Tuning a nanobody against a Burkholderiales carrier domain

The site's most distinctive residue is a serine at the start of a helix, in the Asp-Ser motif where carrier domains typically receive their phosphopantetheine arm. The target was a carrier domain-containing protein from Burkholderiales, and the binder was a nanobody. None of these binders was made or assayed; every structure and outcome was computed.

Target sequence: MHAQSAAHFDAFLNLVAQITPVELAADTVSRDSNLASDLMLDSISLISLMALTEEHFGVSFAEHTERIAQLATVGDALDLIESLQAAKV

Starting nanobody: QVQLQESGGGLVQAGGSLRLSCAASGNTDNIDVAGWYRQAPGKEREFVASINSDGRTEYADSVKGRFTISRDNAKNTVYLQMNSLKPEDTAVYYCAVGVRVGSGAWGYELYWGQGTQVTVSS

Backbone model:
Amino acid sequence: MHAQSAAHFDAFLNLVAQITPVELAADTVSRDSNLASDLMLDSISLISLMALTEEHFGVSFAEHTERIAQLATVGDALDLIESLQAAKV
Amino acid sequence: QVQLQESGGGLVQAGGSLRLSCAASGNTDNIDVAGWYRQAPGKEREFVASINSDGRTEYADSVKGRFTISRDNAKNTVYLQMNSLKPEDTAVYYCAVGVRVGSGAWGYELYWGQGTQVTVSS
Repeated sequence: MHAQSAAHFDAFLNLVAQITPVELAADTVSRDSNLASDLMLDSISLISLMALTEEHFGVSFAEHTERIAQLATVGDALDLIESLQAAKV
Repeated sequence: QVQLQESGGGLVQAGGSLRLSCAASGNTDNIDVAGWYRQAPGKEREFVASINSDGRTEYADSVKGRFTISRDNAKNTVYLQMNSLKPEDTAVYYCAVGVRVGSGAWGYELYWGQGTQVTVSS
């Protein structure tokens, strides 16, 4: 089962790497990493990451504002993505 | 709620220029960041340019020095001036805005336009 979780994690980090002006050491990022402070993303980068994540994973964050407003970590984002993929409504 | 309408796309020869517009309507006072993204055939959507409420801008490396994002608050419109266009700039260009709704990292609501086609012939 960790292969699917690892694939989502790797894909997500590739999206982060495409939009951040700061190079990240991939082995220092975990599911517990804070999206803003630990990945060093500003508001412009966070919005870009959100937009690219919807496209790559085939999900929509529309109508999930309460869940999105409370997201903090990489793991929180991945859990939401997987939940939305499973629900497909 | 925010509605977005892009315009200004079209067919242009390499080296030419286009100016894209993204007009926002609805509850526009709360827009924090506006930006442009593009999707070429067979590729994933990519970041092009963004501007925040303070006027700070960011650009993808592939467009720096050629594209300029700006906004006109009186018209609630965001512009992308595209100069020195190349065939590889061919894509559907999408406008997106983020409205802040919470304290979390992704505490934004995203609104998207429907896209405008830009085709650059060689």

Numbering is sequential along each chain, with no antibody scheme applied. Swaps always refer to the binder, and each mutant was built on and compared with the incumbent, the best design up to that point.

Mutant 1. Against the starting design, S103D/W106M likely tied on predicted binding. The binder's Trp106 had filled a hydrophobic pocket including target Phe12, Leu49, Met50, Phe61 and Leu71, and hydrogen-bonded to the Leu46 backbone. Methionine lost that bond and reached only target Leu35, Met50 and Leu71, while Asp103 found no lasting partner. The contacts did not explain the tie, and the incumbent stayed.

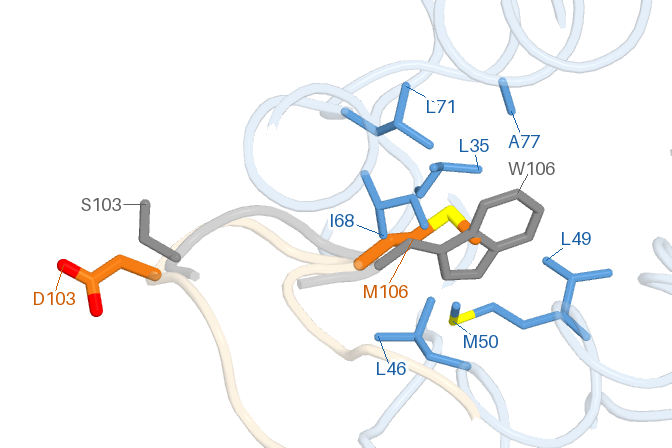
S103D/W106M near target Leu35, Met50 and Leu71, with old side chains gray, new ones orange and target residues blue. Here and below, any dashes link polar atoms that lie close in one sampled model; the text follows the consensus of the predictions, so the two can differ.

Mutant 2. With V33Y/A105P in place, the binder was predicted to far outperform the incumbent. Like valine, Tyr33 lay against target Ile44 and Ile47, but it traded Ser43 for contact and a hydrogen bond with Ser48. A hydroxyl-tipped ring plausibly suited this mixed surface. Pro105, lacking a backbone NH, lost alanine's backbone bond to target Leu71 and rested against Leu35 and Ala36. Both swaps were carried forward, their contributions unseparated.

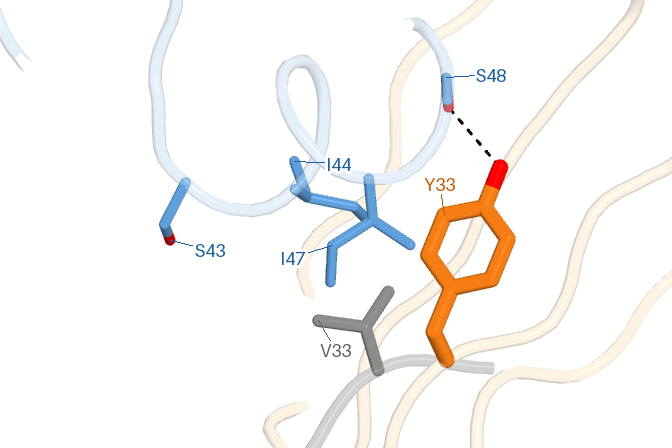
V33Y beside target Ser43, Ile44, Ile47 and Ser48.

Mutant 3. The computed binding outcome for Y33M/S50L was a large loss. Met33 kept only target Ile47, giving up Ile44 and the Ser48 hydrogen bond. Leu50 added contact with target Ser48, but apparently could not make up for the missing tyrosine, and may have done harm itself.

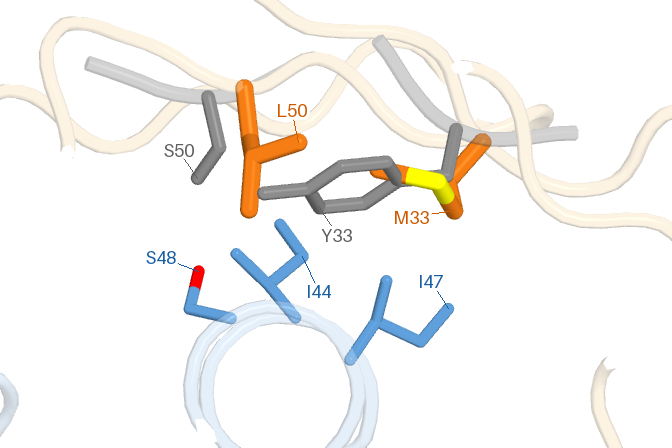
Y33M/S50L with target Ile44, Ile47 and Ser48.

Mutant 4. When I51W/Y108N was applied, predicted binding went down. Binder position 51 only grazed target Ile44 either way. Asn108 still touched target Ile47, though a small amide probably covered that greasy side chain less well than a ring. The binder's Tyr33 also stopped nestling against target Ser48.

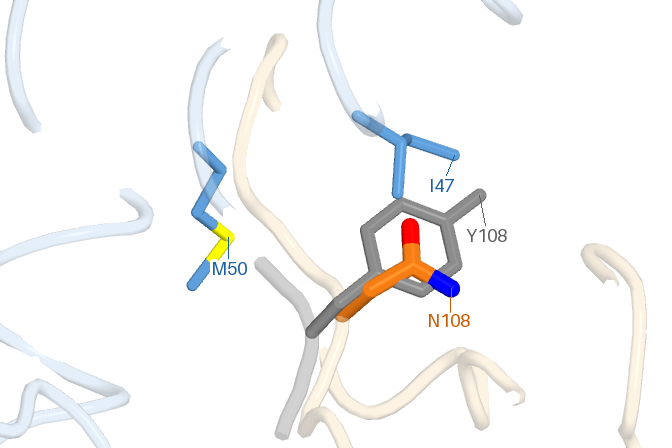
Y108N near target Ile47 and Met50.

Mutant 5. Against the incumbent, G107S/L110W lost on modelled binding. Trp110 added target Ile47 to leucine's contacts with Met50 and Ala51, while Ser107 stayed peripheral. Elsewhere the binder gained some hydrogen bonds but lost one to target His56, along with its Thr65 contact, so the extra bulk may have shifted the fit.

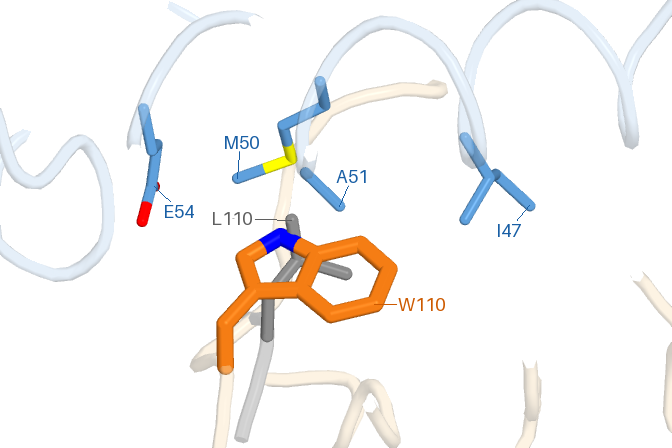
L110W among target Ile47, Met50, Ala51 and Glu54.

Mutant 6. With P105E/L110Q in place, the binder was predicted to fall far short of the incumbent. The complex could not be modelled reliably, so the new contacts were unknown. Pro105 had touched target Leu35 and Ala36, and Leu110 had covered target Met50 and Ala51. Polar replacements presumably suited those nonpolar patches poorly.

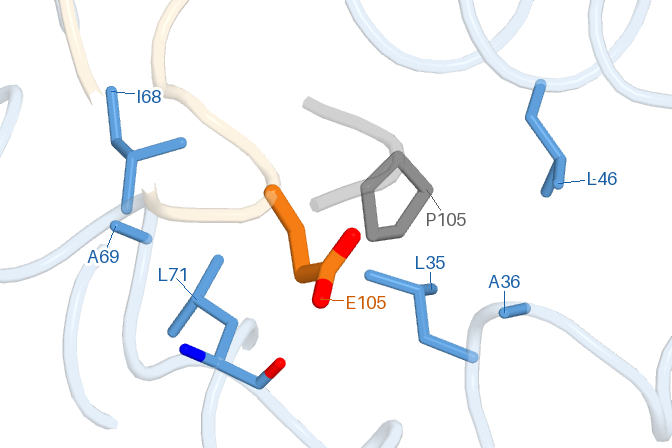
P105E laid onto the earlier design's pose, near target Leu35, Ala36 and Leu71.

Mutant 7. The predicted outcome for W106M/L110R was a large loss in binding, again without a trustworthy binding mode. Since W106M had been tolerated in mutant 1, suspicion fell on putting charged Arg110 where leucine had met target Met50 and Ala51. The background differed, though, so that remained an inference.

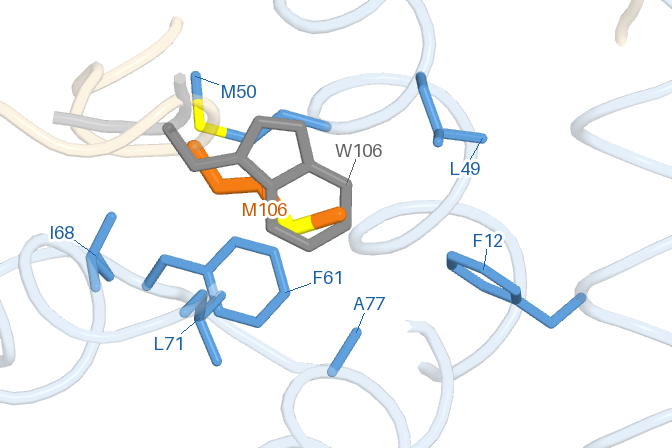
W106M with target Phe12, Leu49, Met50, Phe61 and Leu71.

Mutant 8. Applying Y33T/V101L sent computed binding sharply down. Thr33 retained target Ile44 and Ile47 but lost Ser48, its hydroxyl probably sitting on too short a side chain. Leu101 touched target Thr65 as valine had. As in mutant 3, the binder's Phe47 also lost target Gln18 and Ile19.

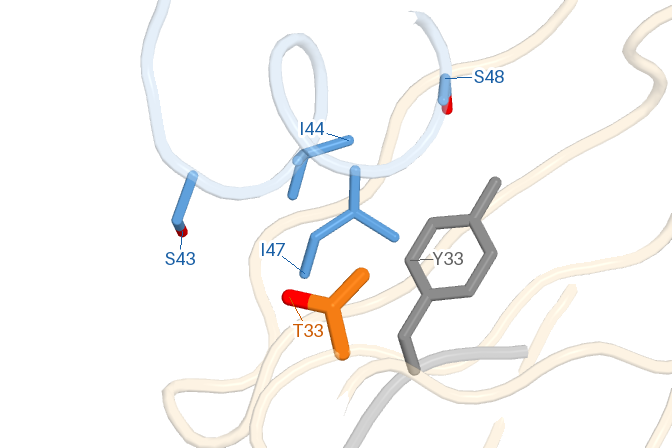
Y33T beside target Ile44, Ile47 and Ser48.

Mutant 9. Against the incumbent, S50N/V101I was predicted to lose on binding. Asn50 kept serine's contact with target Ile44 and added a hydrogen bond to Ser48. Ile101 merely brushed target Ala62 and Thr65, where valine had sat firmly against Thr65. The new bond may not have repaid the cost of stripping water from an amide.

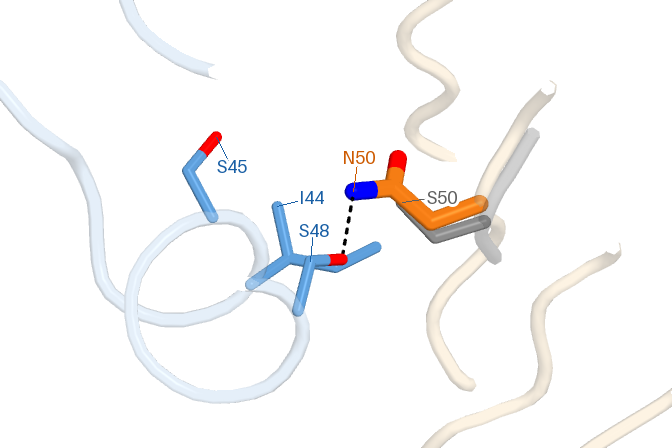
S50N with target Ile44, Ser45 and Ser48.

Mutant 10. With I51V/Y108F in place, the binder underperformed the incumbent in the prediction. Val51 remained marginal to target Ile44, and Phe108 met target Ile47 just as tyrosine had. The contacts offered no explanation for the drop.

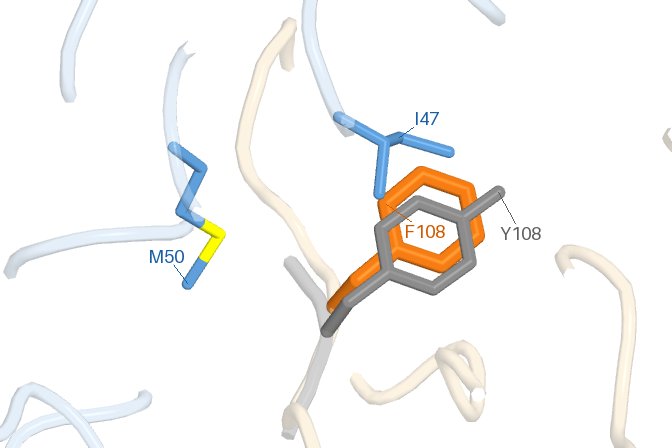
Y108F near target Ile47 and Met50.

Mutant 11. The modelled binding outcome for N52M/V101I was a gain. Asn52 had touched only target Ile44, whereas the longer, nonpolar Met52 spanned Ile44 and Ile47. Ile101 now settled against target Ala62 as well as Thr65. The binder's Arg56 exchanged a salt bridge with target Asp42 for a hydrogen bond to Ser43, while its Glu58 left the repulsive Asp42 and bonded to Ser45. Given mutant 9, Met52 looked the likelier driver, but it was never tried alone. Both swaps were carried forward.

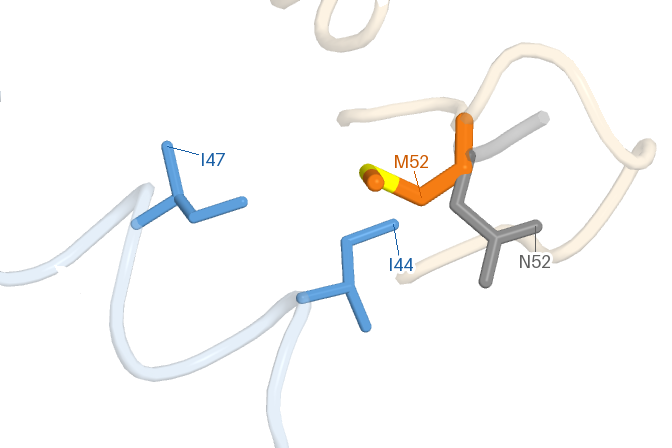
N52M against target Ile44 and Ile47.

Mutant 12. When S50F/S103E was applied, predicted binding dropped steeply. Phe50 touched only target Ile44, as serine had, and Glu103 just skimmed target Thr65. The binder's Tyr33 lost its packing against target Ile44 and Ser48, suggesting that the new ring crowded it.

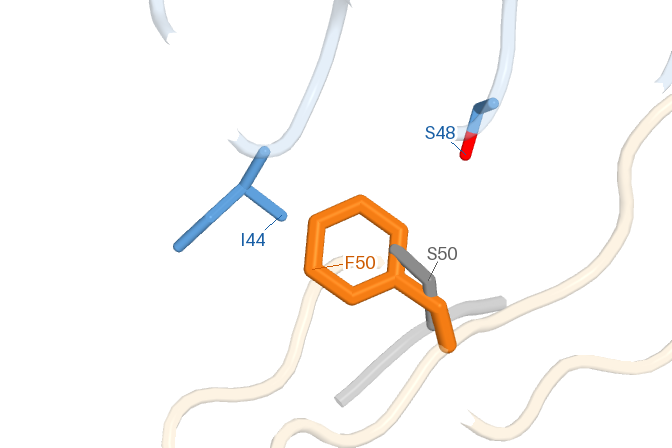
S50F beside target Ile44 and Ser48.

Mutant 13. Against the incumbent, Y33M/L110F lost on computed binding by a wide margin. Met33 again held only target Ile47, while Phe110 added Ile47 to leucine's contacts. The binder's Glu58 lost its hydrogen bonds to target Ser45 and Ser48 and moved back near Asp42. Disruption of that polar network plausibly outweighed the added packing.

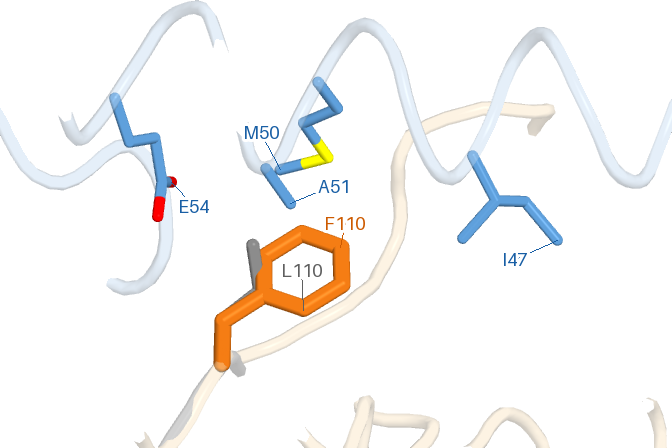
L110F among target Ile47, Met50, Ala51 and Glu54.

Mutant 14. With R56D/W106F in place, the binder was expected to roughly match the incumbent. Asp56 lost arginine's hydrogen bond to target Ser43 and sat near the like-charged Asp42. Phe106 lost tryptophan's backbone bond and wider reach but kept target Leu49, Met50, Phe61 and Leu71. Covering that core may have sufficed. Neither swap was kept.

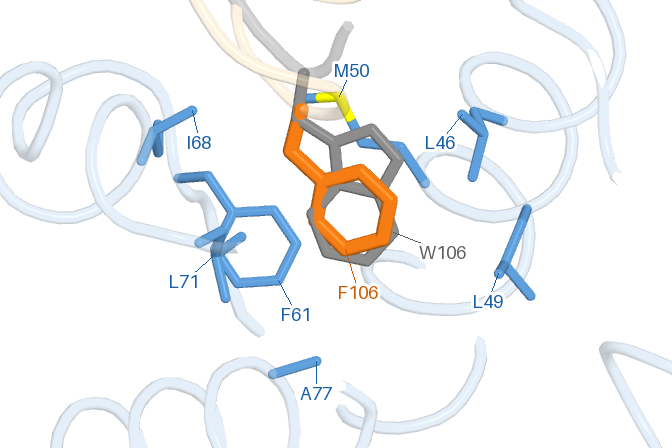
W106F among target Leu49, Met50, Phe61 and Leu71.

Mutant 15. The predicted binding outcome for G107L/Y108L was a wash. Leu107 leaned on target Thr65 and Ile68, where glycine had hardly reached Ile68, and Leu108 preserved the contact with target Ile47. However, the binder's Ile101 lost target Thr65 and its Trp106 lost target Phe12, perhaps cancelling the benefit. The incumbent stayed.

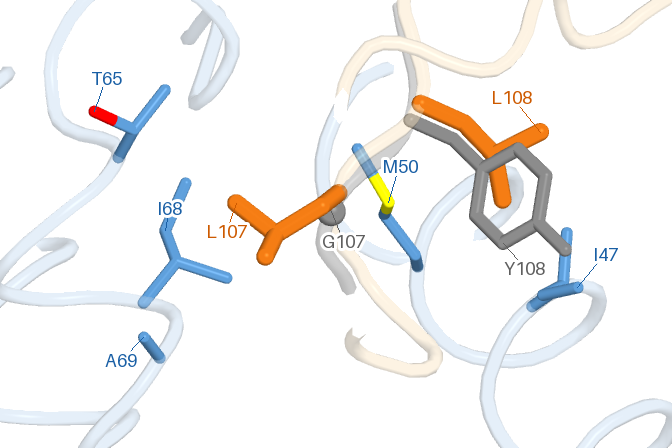
G107L/Y108L with target Ile47, Met50, Thr65 and Ile68.

Mutant 16. Applying S103N/Y108T lowered computed binding greatly. Asn103 made no persistent contact, where serine had grazed target Ile68 and Ala69. Thr108 touched target Met50 instead of Ile47, and uncovering that isoleucine was a plausible cause.

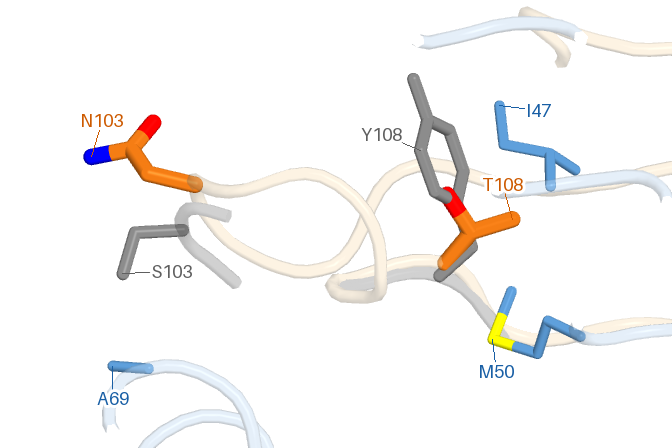
S103N/Y108T near target Ile47, Met50 and Ala69.

The overall best was mutant 11, carrying V33Y/N52M/V101I/A105P. It had a confidently modelled interface and was predicted to bind far better than the starting design.

Final nanobody: QVQLQESGGGLVQAGGSLRLSCAASGNTDNIDYAGWYRQAPGKEREFVASIMSDGRTEYADSVKGRFTISRDNAKNTVYLQMNSLKPEDTAVYYCAVGVRIGSGPWGYELYWGQGTQVTVSS

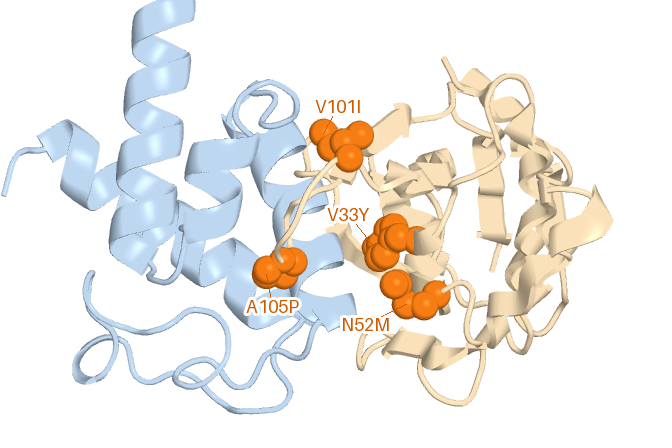
The whole final complex, with the target pale blue, the binder pale orange and side chains that differ from the start as orange spheres.

So what did this target want? The predictions favored nonpolar cover along its helix from Ile44 to Ala51, with hydrogen bonds to the serines alongside. At binder position 33 that meant tyrosine, reaching both target isoleucines and Ser48. Met52 shared those isoleucines, and Glu58 bonded to target Ser45 and Ser48. In CDR3, Trp106 filled the hydrophobic pocket, although phenylalanine and methionine each appeared in a tie. The best design also had Tyr108 over target Ile47, Leu110 over Met50 and Ala51, Ile101 against Ala62 and Thr65, and Pro105 against Leu46.

The predictions disfavored replacing the binder's Tyr33, enlarging Ser50, putting small polar residues at 108, or exchanging Leu110 for something polar or aromatic. Every mutant changed a pair of positions, so these preferences are inferences from recurring patterns.